# Editing a Minibinder Against a DUF4919 Protein

The target was a DUF4919 domain-containing protein from Chitinophagaceae, possibly just one domain of it. Its binding site was mostly helical, mixing hydrophobic side chains with charged ones. The binder had 73 residues, and each edit was compared with the baseline, the best design so far. All structures and outcomes here were computationally predicted, without experimental confirmation.

Target sequence: MIHLFQAYLEAPSAASFSELRNAVITHPDYEPYGDALSDLNGQLDGGHFEEAGANTDINLLLSPRAHLLKSFAWHKCGHEDGERAEQFLYRMMLDGIRGTGDGSREQPYLVSSVADEHDLLQALGEELDTQDLLEESGRRLDHVVTKSGAEWYFDVTDVLAQLERARS

Starting binder: LRFDDDDDDDDDDEEELIFEYVIRELKERGLLDDVDDGDGKGSTSFFSPSSSEDYREYRELVFRLYSAFLENQ

Predicted starting complex, target first:
Amino acid sequence: MIHLFQAYLEAPSAASFSELRNAVITHPDYEPYGDALSDLNGQLDGGHFEEAGANTDINLLLSPRAHLLKSFAWHKCGHEDGERAEQFLYRMMLDGIRGTGDGSREQPYLVSSVADEHDLLQALGEELDTQDLLEESGRRLDHVVTKSGAEWYFDVTDVLAQLERARS
Amino acid sequence: LRFDDDDDDDDDDEEELIFEYVIRELKERGLLDDVDDGDGKGSTSFFSPSSSEDYREYRELVFRLYSAFLENQ
Repeated sequence: MIHLFQAYLEAPSAASFSELRNAVITHPDYEPYGDALSDLNGQLDGGHFEEAGANTDINLLLSPRAHLLKSFAWHKCGHEDGERAEQFLYRMMLDGIRGTGDGSREQPYLVSSVADEHDLLQALGEELDTQDLLEESGRRLDHVVTKSGAEWYFDVTDVLAQLERARS
Repeated sequence: LRFDDDDDDDDDDEEELIFEYVIRELKERGLLDDVDDGDGKGSTSFFSPSSSEDYREYRELVFRLYSAFLENQ
């Protein structure tokens, strides 16, 4: 894991992000419908900023919003190095997802969690209007139409595959 | 017992409001860029990772903060 993370940060590309992403989604603790993000939000809401900033979990590693929330937590603690590090990671993970595709049906964005879809829409300045799950050619796609009328496609195949494995 | 419980407005909406608040706070403090030169399109420009000594310093800082966690993965 650490070598793939280092490789992505040293030479960011679709290929280096893909290797890191594959290591995360095949990790035994990968749980995209788990509580990692809600626990982080609960720490912020409770004013537990040092705990939130120090919160590390495999299910937060690729999440752009998790890093932005942690940056805010470190800001509240006066921990400038942590704040800057987490903002840097926010940008790197957002760029990583954007580099997986262009959001078209032919080249959808590859997400590791449903929250990633909302993070990309927020970064694009778009607001969700409708969402439909499509299944085609062995892929599962979230088809999003925004209030501006733009259409975005997110590949949720790996997210849903984990959920189906957990339901044994 | 009295229950003023609004769970039906639900946790997902509260989490999104927290995220939106955090984005706004960081932008207002200059800690999250709107855009390099902003054309008023409302989208955030992504930081280019290839450009400075600050990038190398942040990368090294990230490794210090995350290495123990990632070595155990």

## Round 1: Tyr58Leu

Tyr58, in the binder's second helix, lay against target Arg84 and Phe88. Replacing it with leucine was predicted to boost binding, and the edit entered the baseline. Leucine kept both partners, although the binder's loop residues Phe46 and Phe47 lost contacts. A smaller aliphatic side chain may have fitted this spot more comfortably.

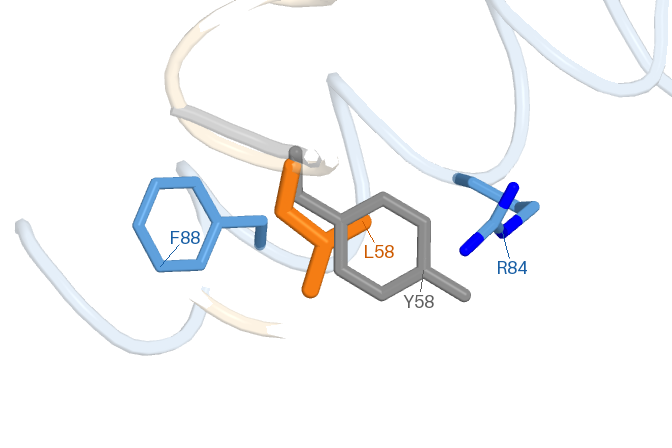
Tyr58Leu beside target Arg84 and Phe88, with the old side chain gray, the new one orange and target residues blue. The close-ups each come from a single predicted structure, whose polar contacts are dashed; a bond that most other predictions lack is treated as absent in the text.

## Round 2: Phe46Tyr

Binder Phe46 now only grazed target Asp95. Adding a hydroxyl was predicted to be neutral, so the baseline stood. Tyrosine rested against target Asp95 and Arg98, but a salt bridge elsewhere disappeared, perhaps offsetting the gain.

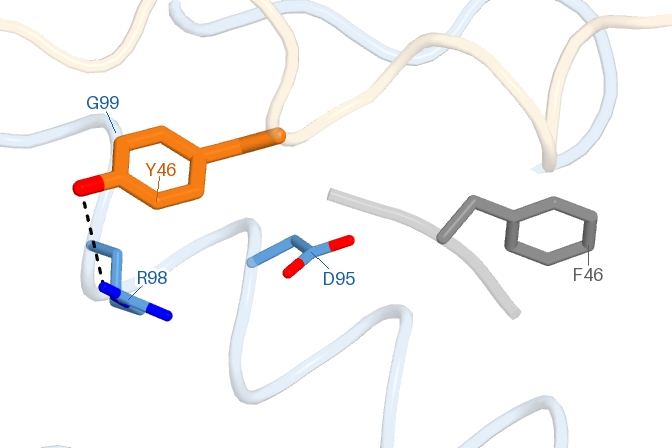
Phe46Tyr near target Asp95, Arg98 and Gly99, with the old binder overlaid on the new pose.

## Round 3: Glu57Lys

Glu57, in the binder's second helix, formed a salt bridge with target Arg84. Reversing its charge left predicted binding essentially unchanged, and the edit was dropped. Lysine found no steady partner, suggesting that the bridge contributed little.

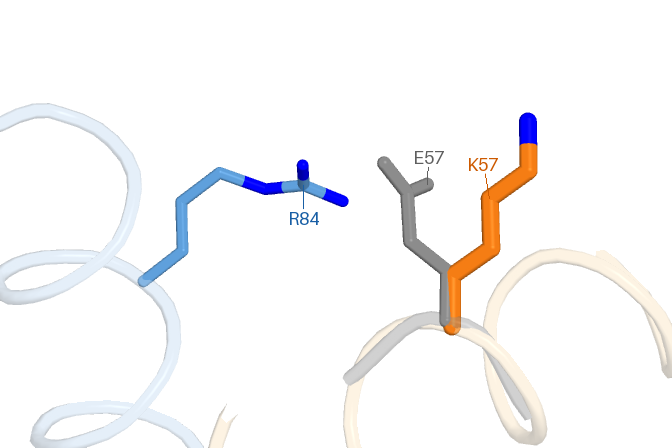
Glu57Lys beside target Arg84.

## Round 4: Phe69Asn

Near the end of that helix, binder Phe69 covered target Thr56, Asp57 and Ile58. Asparagine was predicted to be strongly deleterious and was rejected. The binder could no longer be placed reliably, possibly because a small polar amide could not replace the ring's broad surface.

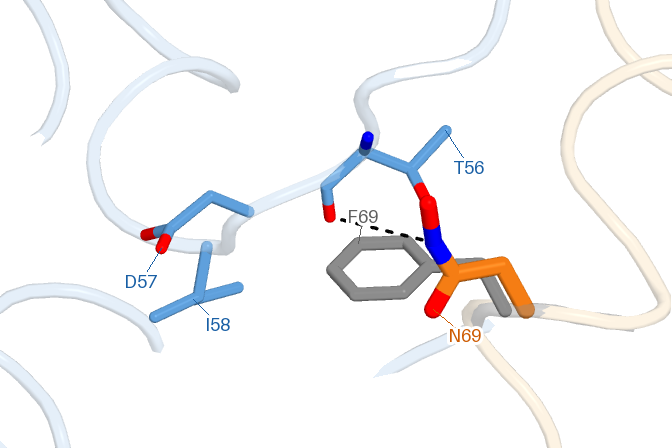
Phe69Asn with target Thr56, Asp57 and Ile58.

## Round 5: Leu1Phe

The binder's first residue touched target Val114, Asp142 and Leu160. The swap to phenylalanine was predicted to be neutral and was not retained. The ring made no lasting contact, so this terminus probably offered little anchorage.

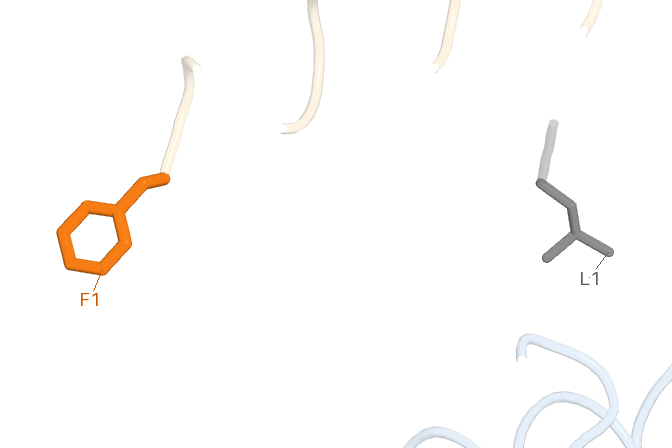
Leu1Phe, with the old binder overlaid on the new pose and no target residue close enough to draw.

## Round 6: Asp37Gln

Asp37, in the binder's long connecting loop, brushed target Arg98. Glutamine made no appreciable difference to predicted binding, and aspartate stayed. The slight contact vanished, implying that it had been dispensable.

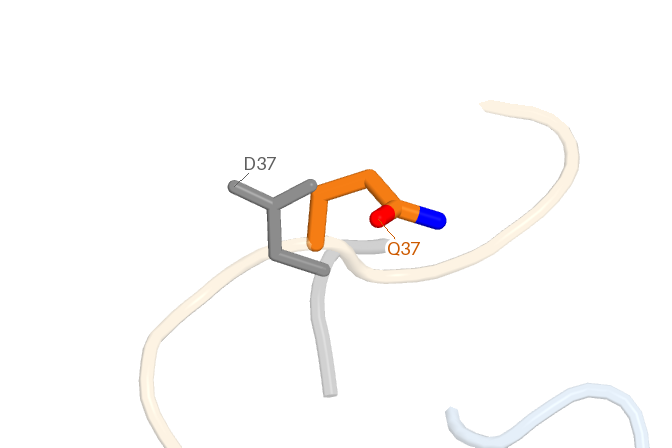
Asp37Gln, with no target residue close enough to draw.

## Round 7: Glu15Gln

In the binder's first helix, Glu15 leaned on target Ser38 and Asn41. Removing its charge was predicted to be neutral, leaving the baseline in place. The similarly shaped glutamine kept both contacts, as might be expected against uncharged polar partners.

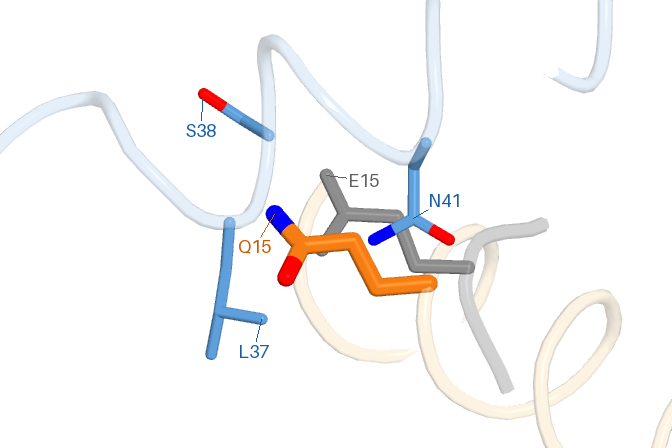
Glu15Gln near target Leu37, Ser38 and Asn41.

## Round 8: Arg29Ala

At the end of the first helix, binder Arg29 lay against target His75, hydrogen-bonded to it, and formed a salt bridge with target Glu83. Truncation to alanine was predicted to boost binding greatly and was carried forward.

Alanine only skimmed His75. However, binder Leu26 now met target Phe72, binder Leu31 reached Glu83, and the backbone of binder Phe46 hydrogen-bonded to target Arg91. Removing a long, flexible side chain may have let its neighbors settle closer, outweighing the lost polar bonds.

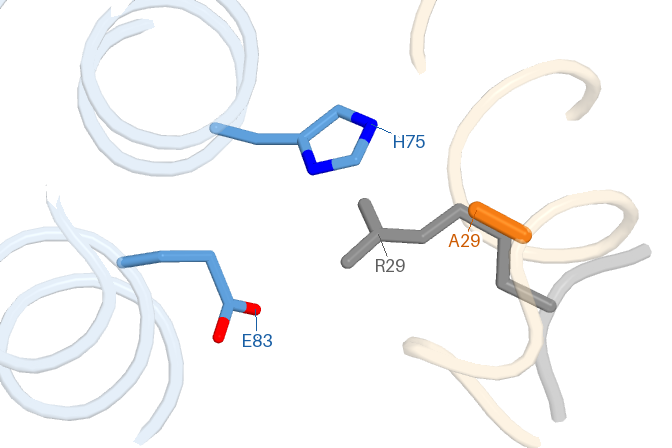
Arg29Ala beside target His75 and Glu83.

## Round 9: Phe69His

In the new baseline, binder Phe69 rested on target Thr56 and Asp57. Histidine was predicted to diminish binding sharply and was discarded. It touched and hydrogen-bonded to Thr56 but lost Asp57. A smaller, polar ring apparently could not substitute for phenylalanine, even with an added bond.

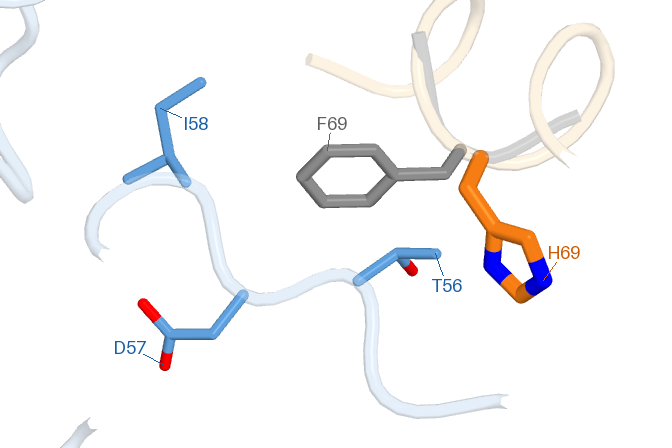
Phe69His with target Thr56, Asp57 and Ile58.

## Round 10: Thr44Tyr

Binder Thr44, in the loop, made a backbone hydrogen bond to target Arg98. Tyrosine was predicted to be deleterious, so threonine remained. The new side chain hydrogen-bonded to target Asp95 and touched Arg98 and Gly99. Meanwhile, binder Ser45 lost its bond to Asp95, and Phe46 left target Arg91. The added bulk seemed to have displaced the loop.

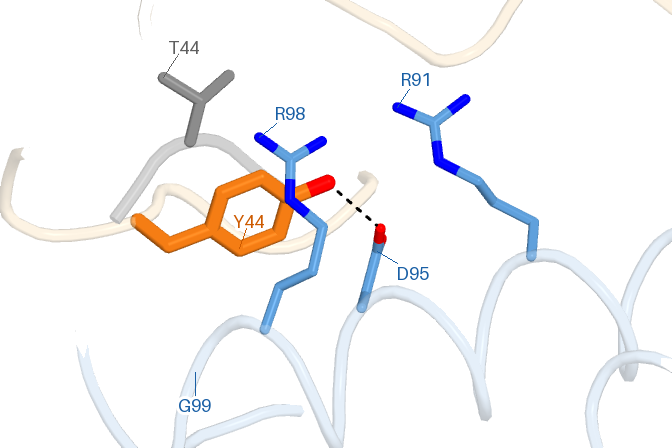
Thr44Tyr near target Arg91, Asp95, Arg98 and Gly99, with the old binder overlaid on the new pose.

## Round 11: Val22Tyr

Val22, in the binder's first helix, nestled among target Leu68, Leu69 and Phe72. Predicted binding fell steeply with tyrosine, which was rejected. The ring reached target Leu44 but gave up Leu68, and binder Glu15 separated from target Asn41. This hydrophobic patch probably lacked room for so large a residue.

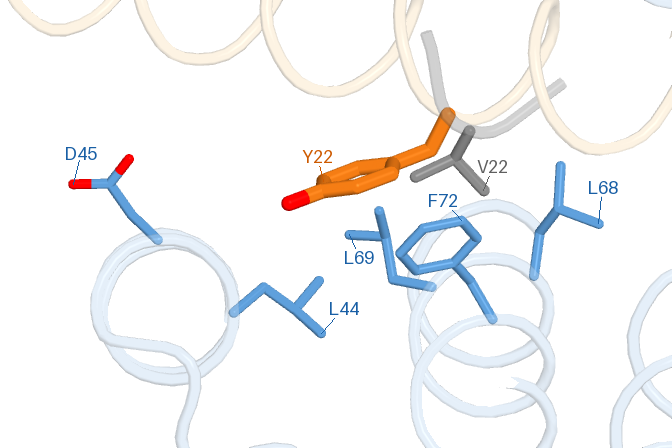
Val22Tyr among target Leu44, Asp45, Leu68, Leu69 and Phe72.

## Round 12: Glu57Val

Binder Glu57 still paired with target Arg84. Valine was predicted to be neutral and was not adopted. It made only glancing contact with the arginine, again suggesting that the salt bridge was expendable.

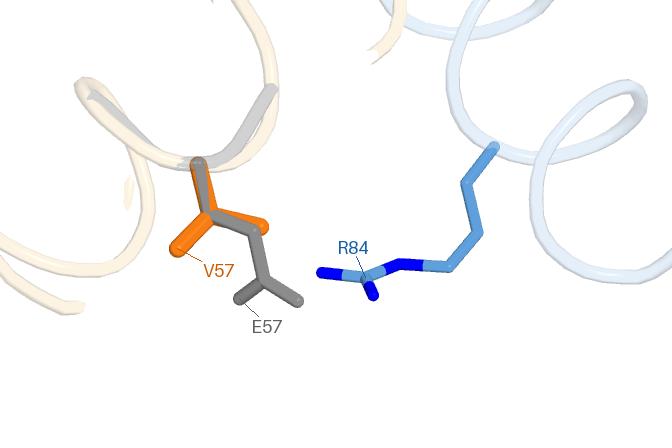
Glu57Val beside target Arg84.

## Round 13: Phe69Leu

This edit put an aliphatic side chain where binder Phe69 met target Thr56 and Asp57. It was predicted to be highly deleterious, and phenylalanine stayed. Leucine held only Thr56, and the binder's loop lost hydrogen bonds. Together with asparagine and histidine, this suggested that the position needed a large, flat, nonpolar surface.

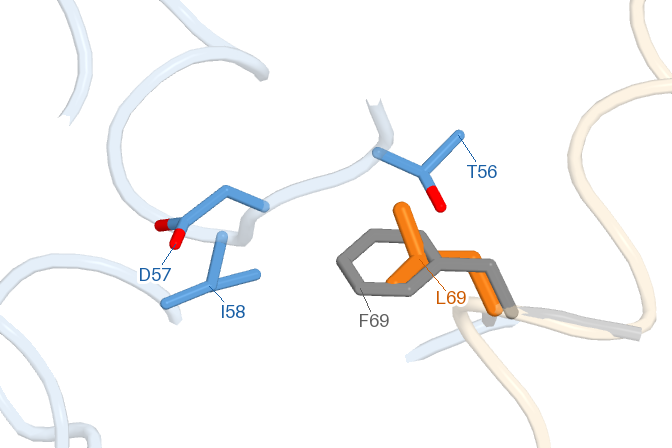
Phe69Leu with target Thr56, Asp57 and Ile58.

## Round 14: Phe46Tyr

The edit from round 2 returned in a different setting. Binder Phe46 now lay among target Arg91, Leu94, Asp95, Arg98, Leu120 and Ala123, with backbone hydrogen bonds to Arg91 and Asp95. This time tyrosine was predicted to diminish binding, and it was dropped.

The ring moved toward target Tyr8, Pro12 and Ser13, hydrogen-bonding to the Ala14 backbone and keeping only Asp95 of its former partners. The hydroxyl, tolerated when the residue was loosely engaged, may have been unwelcome in this snug, partly hydrophobic site.

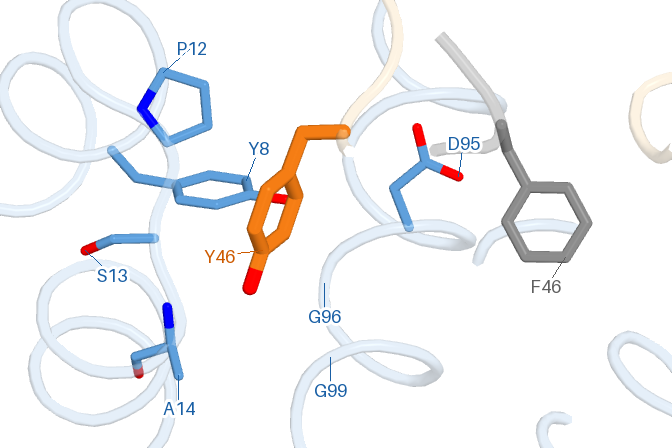
Phe46Tyr near target Tyr8, Pro12, Ser13, Ala14 and Asp95, with the old binder overlaid on the new pose.

## Round 15: Phe47Glu

Binder Phe47 lay against target Phe88, Arg91 and Met92, and its backbone hydrogen-bonded to Asp95. Glutamate was predicted to be deleterious and was set aside. It made no stable contact, and neighboring Phe46 lost Arg91. A carboxylate presumably suited this largely nonpolar surface poorly, despite the nearby arginine.

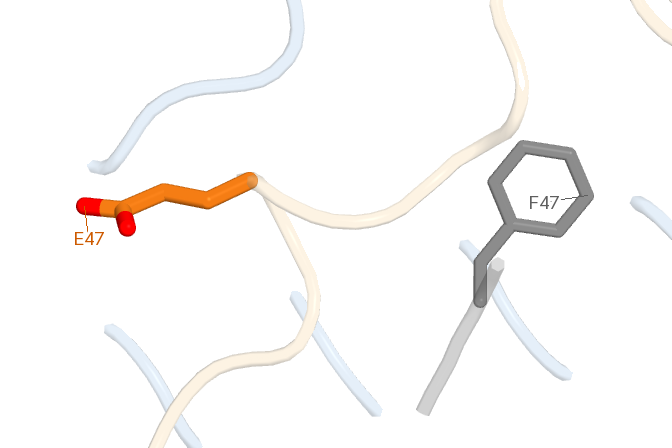
Phe47Glu, with the old binder overlaid on the new pose and no target residue close enough to draw.

## Round 16: Leu58Phe

This edit restored a ring where binder Leu58 touched target Arg84 and Phe88. Phenylalanine was predicted to diminish binding severely, so leucine was kept. Both partners remained, but the loop rearranged, and binder Ser45 and Phe46 lost hydrogen bonds. Since leucine had also outperformed tyrosine, aromatic bulk was the likely problem.

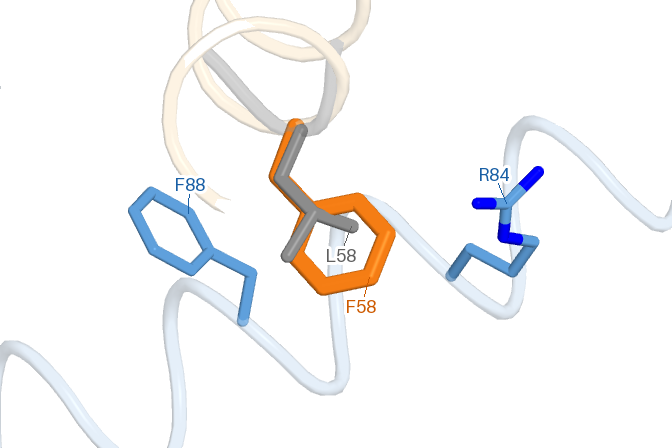
Leu58Phe beside target Arg84 and Phe88.

## Round 17: Glu25Pro

Glu25, within the binder's first helix, rested against target Phe72. Proline was predicted to be very deleterious and was rejected. It had no steady partner, the pose shifted, and binder Glu16 lost its salt bridge to target Arg65. Lacking a backbone amide hydrogen, proline probably distorted the helix.

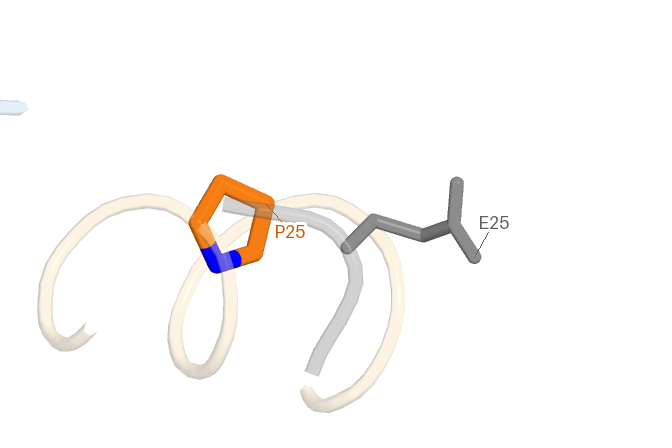
Glu25Pro, with the old binder overlaid on the new pose and no target residue close enough to draw.

## Round 18: Asp36Gln

Asp36, in the binder's loop, lightly touched target Ala123. The prediction for glutamine was neutral, and the baseline held. A hydrogen bond formed between its backbone and that of Ala123, and binder Arg64 paired with target Asp81. The contacts did not explain why no benefit followed.

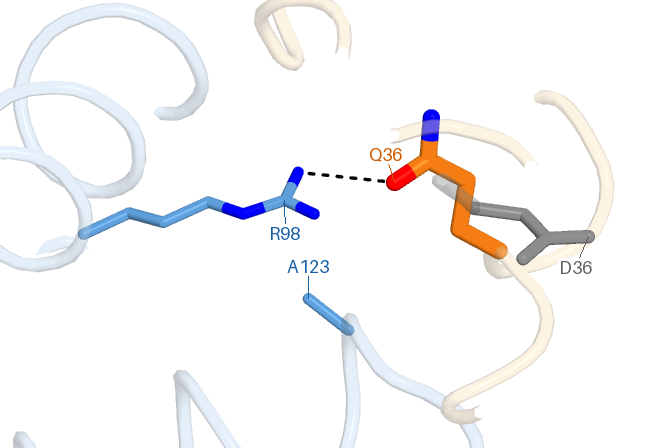
Asp36Gln near target Arg98 and Ala123.

## The Final Design

The best design combined Tyr58Leu and Arg29Ala. It was predicted to bind far better than the starting binder, with a confidently modelled interface.

Final binder: LRFDDDDDDDDDDEEELIFEYVIRELKEAGLLDDVDDGDGKGSTSFFSPSSSEDYRELRELVFRLYSAFLENQ

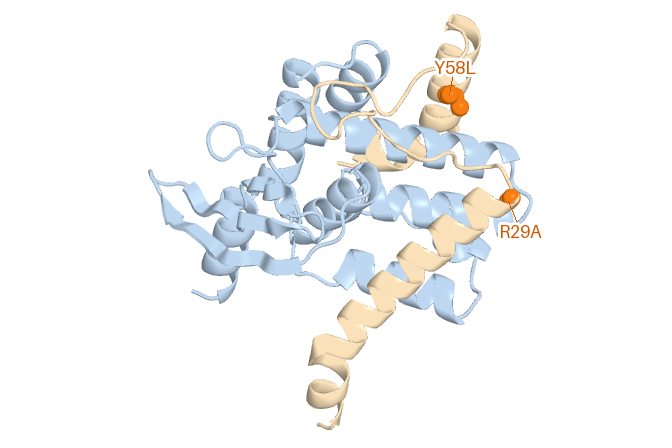
The final complex, with the target pale blue, the binder pale orange and side chains that differ from the start as orange spheres.

## What the Target Wants

The predictions favored hydrophobic side chains sized to their sites. The binder's first helix suited compact valine at position 22, against target Leu68, Leu69 and Phe72, and alanine at 29, near target His75. The loop favored phenylalanines at 46 and 47, around target Arg91 and Asp95, with threonine preferred to tyrosine at 44. The second helix called for leucine at 58, against target Arg84 and Phe88, and phenylalanine at 69, over target Thr56 and Asp57. Binder Phe19, Val62, Tyr66 and Leu70 also lined the interface but were never varied.

The substitutions tried at binder positions 1, 15, 36, 37 and 57 mattered little. The predictions argued against aromatic bulk at 22, 44 or 58, smaller residues at 69, added polarity at the seated loop phenylalanines, and proline within the first helix. Preserving the fit of these anchors appeared more valuable than adding a hydrogen bond or salt bridge.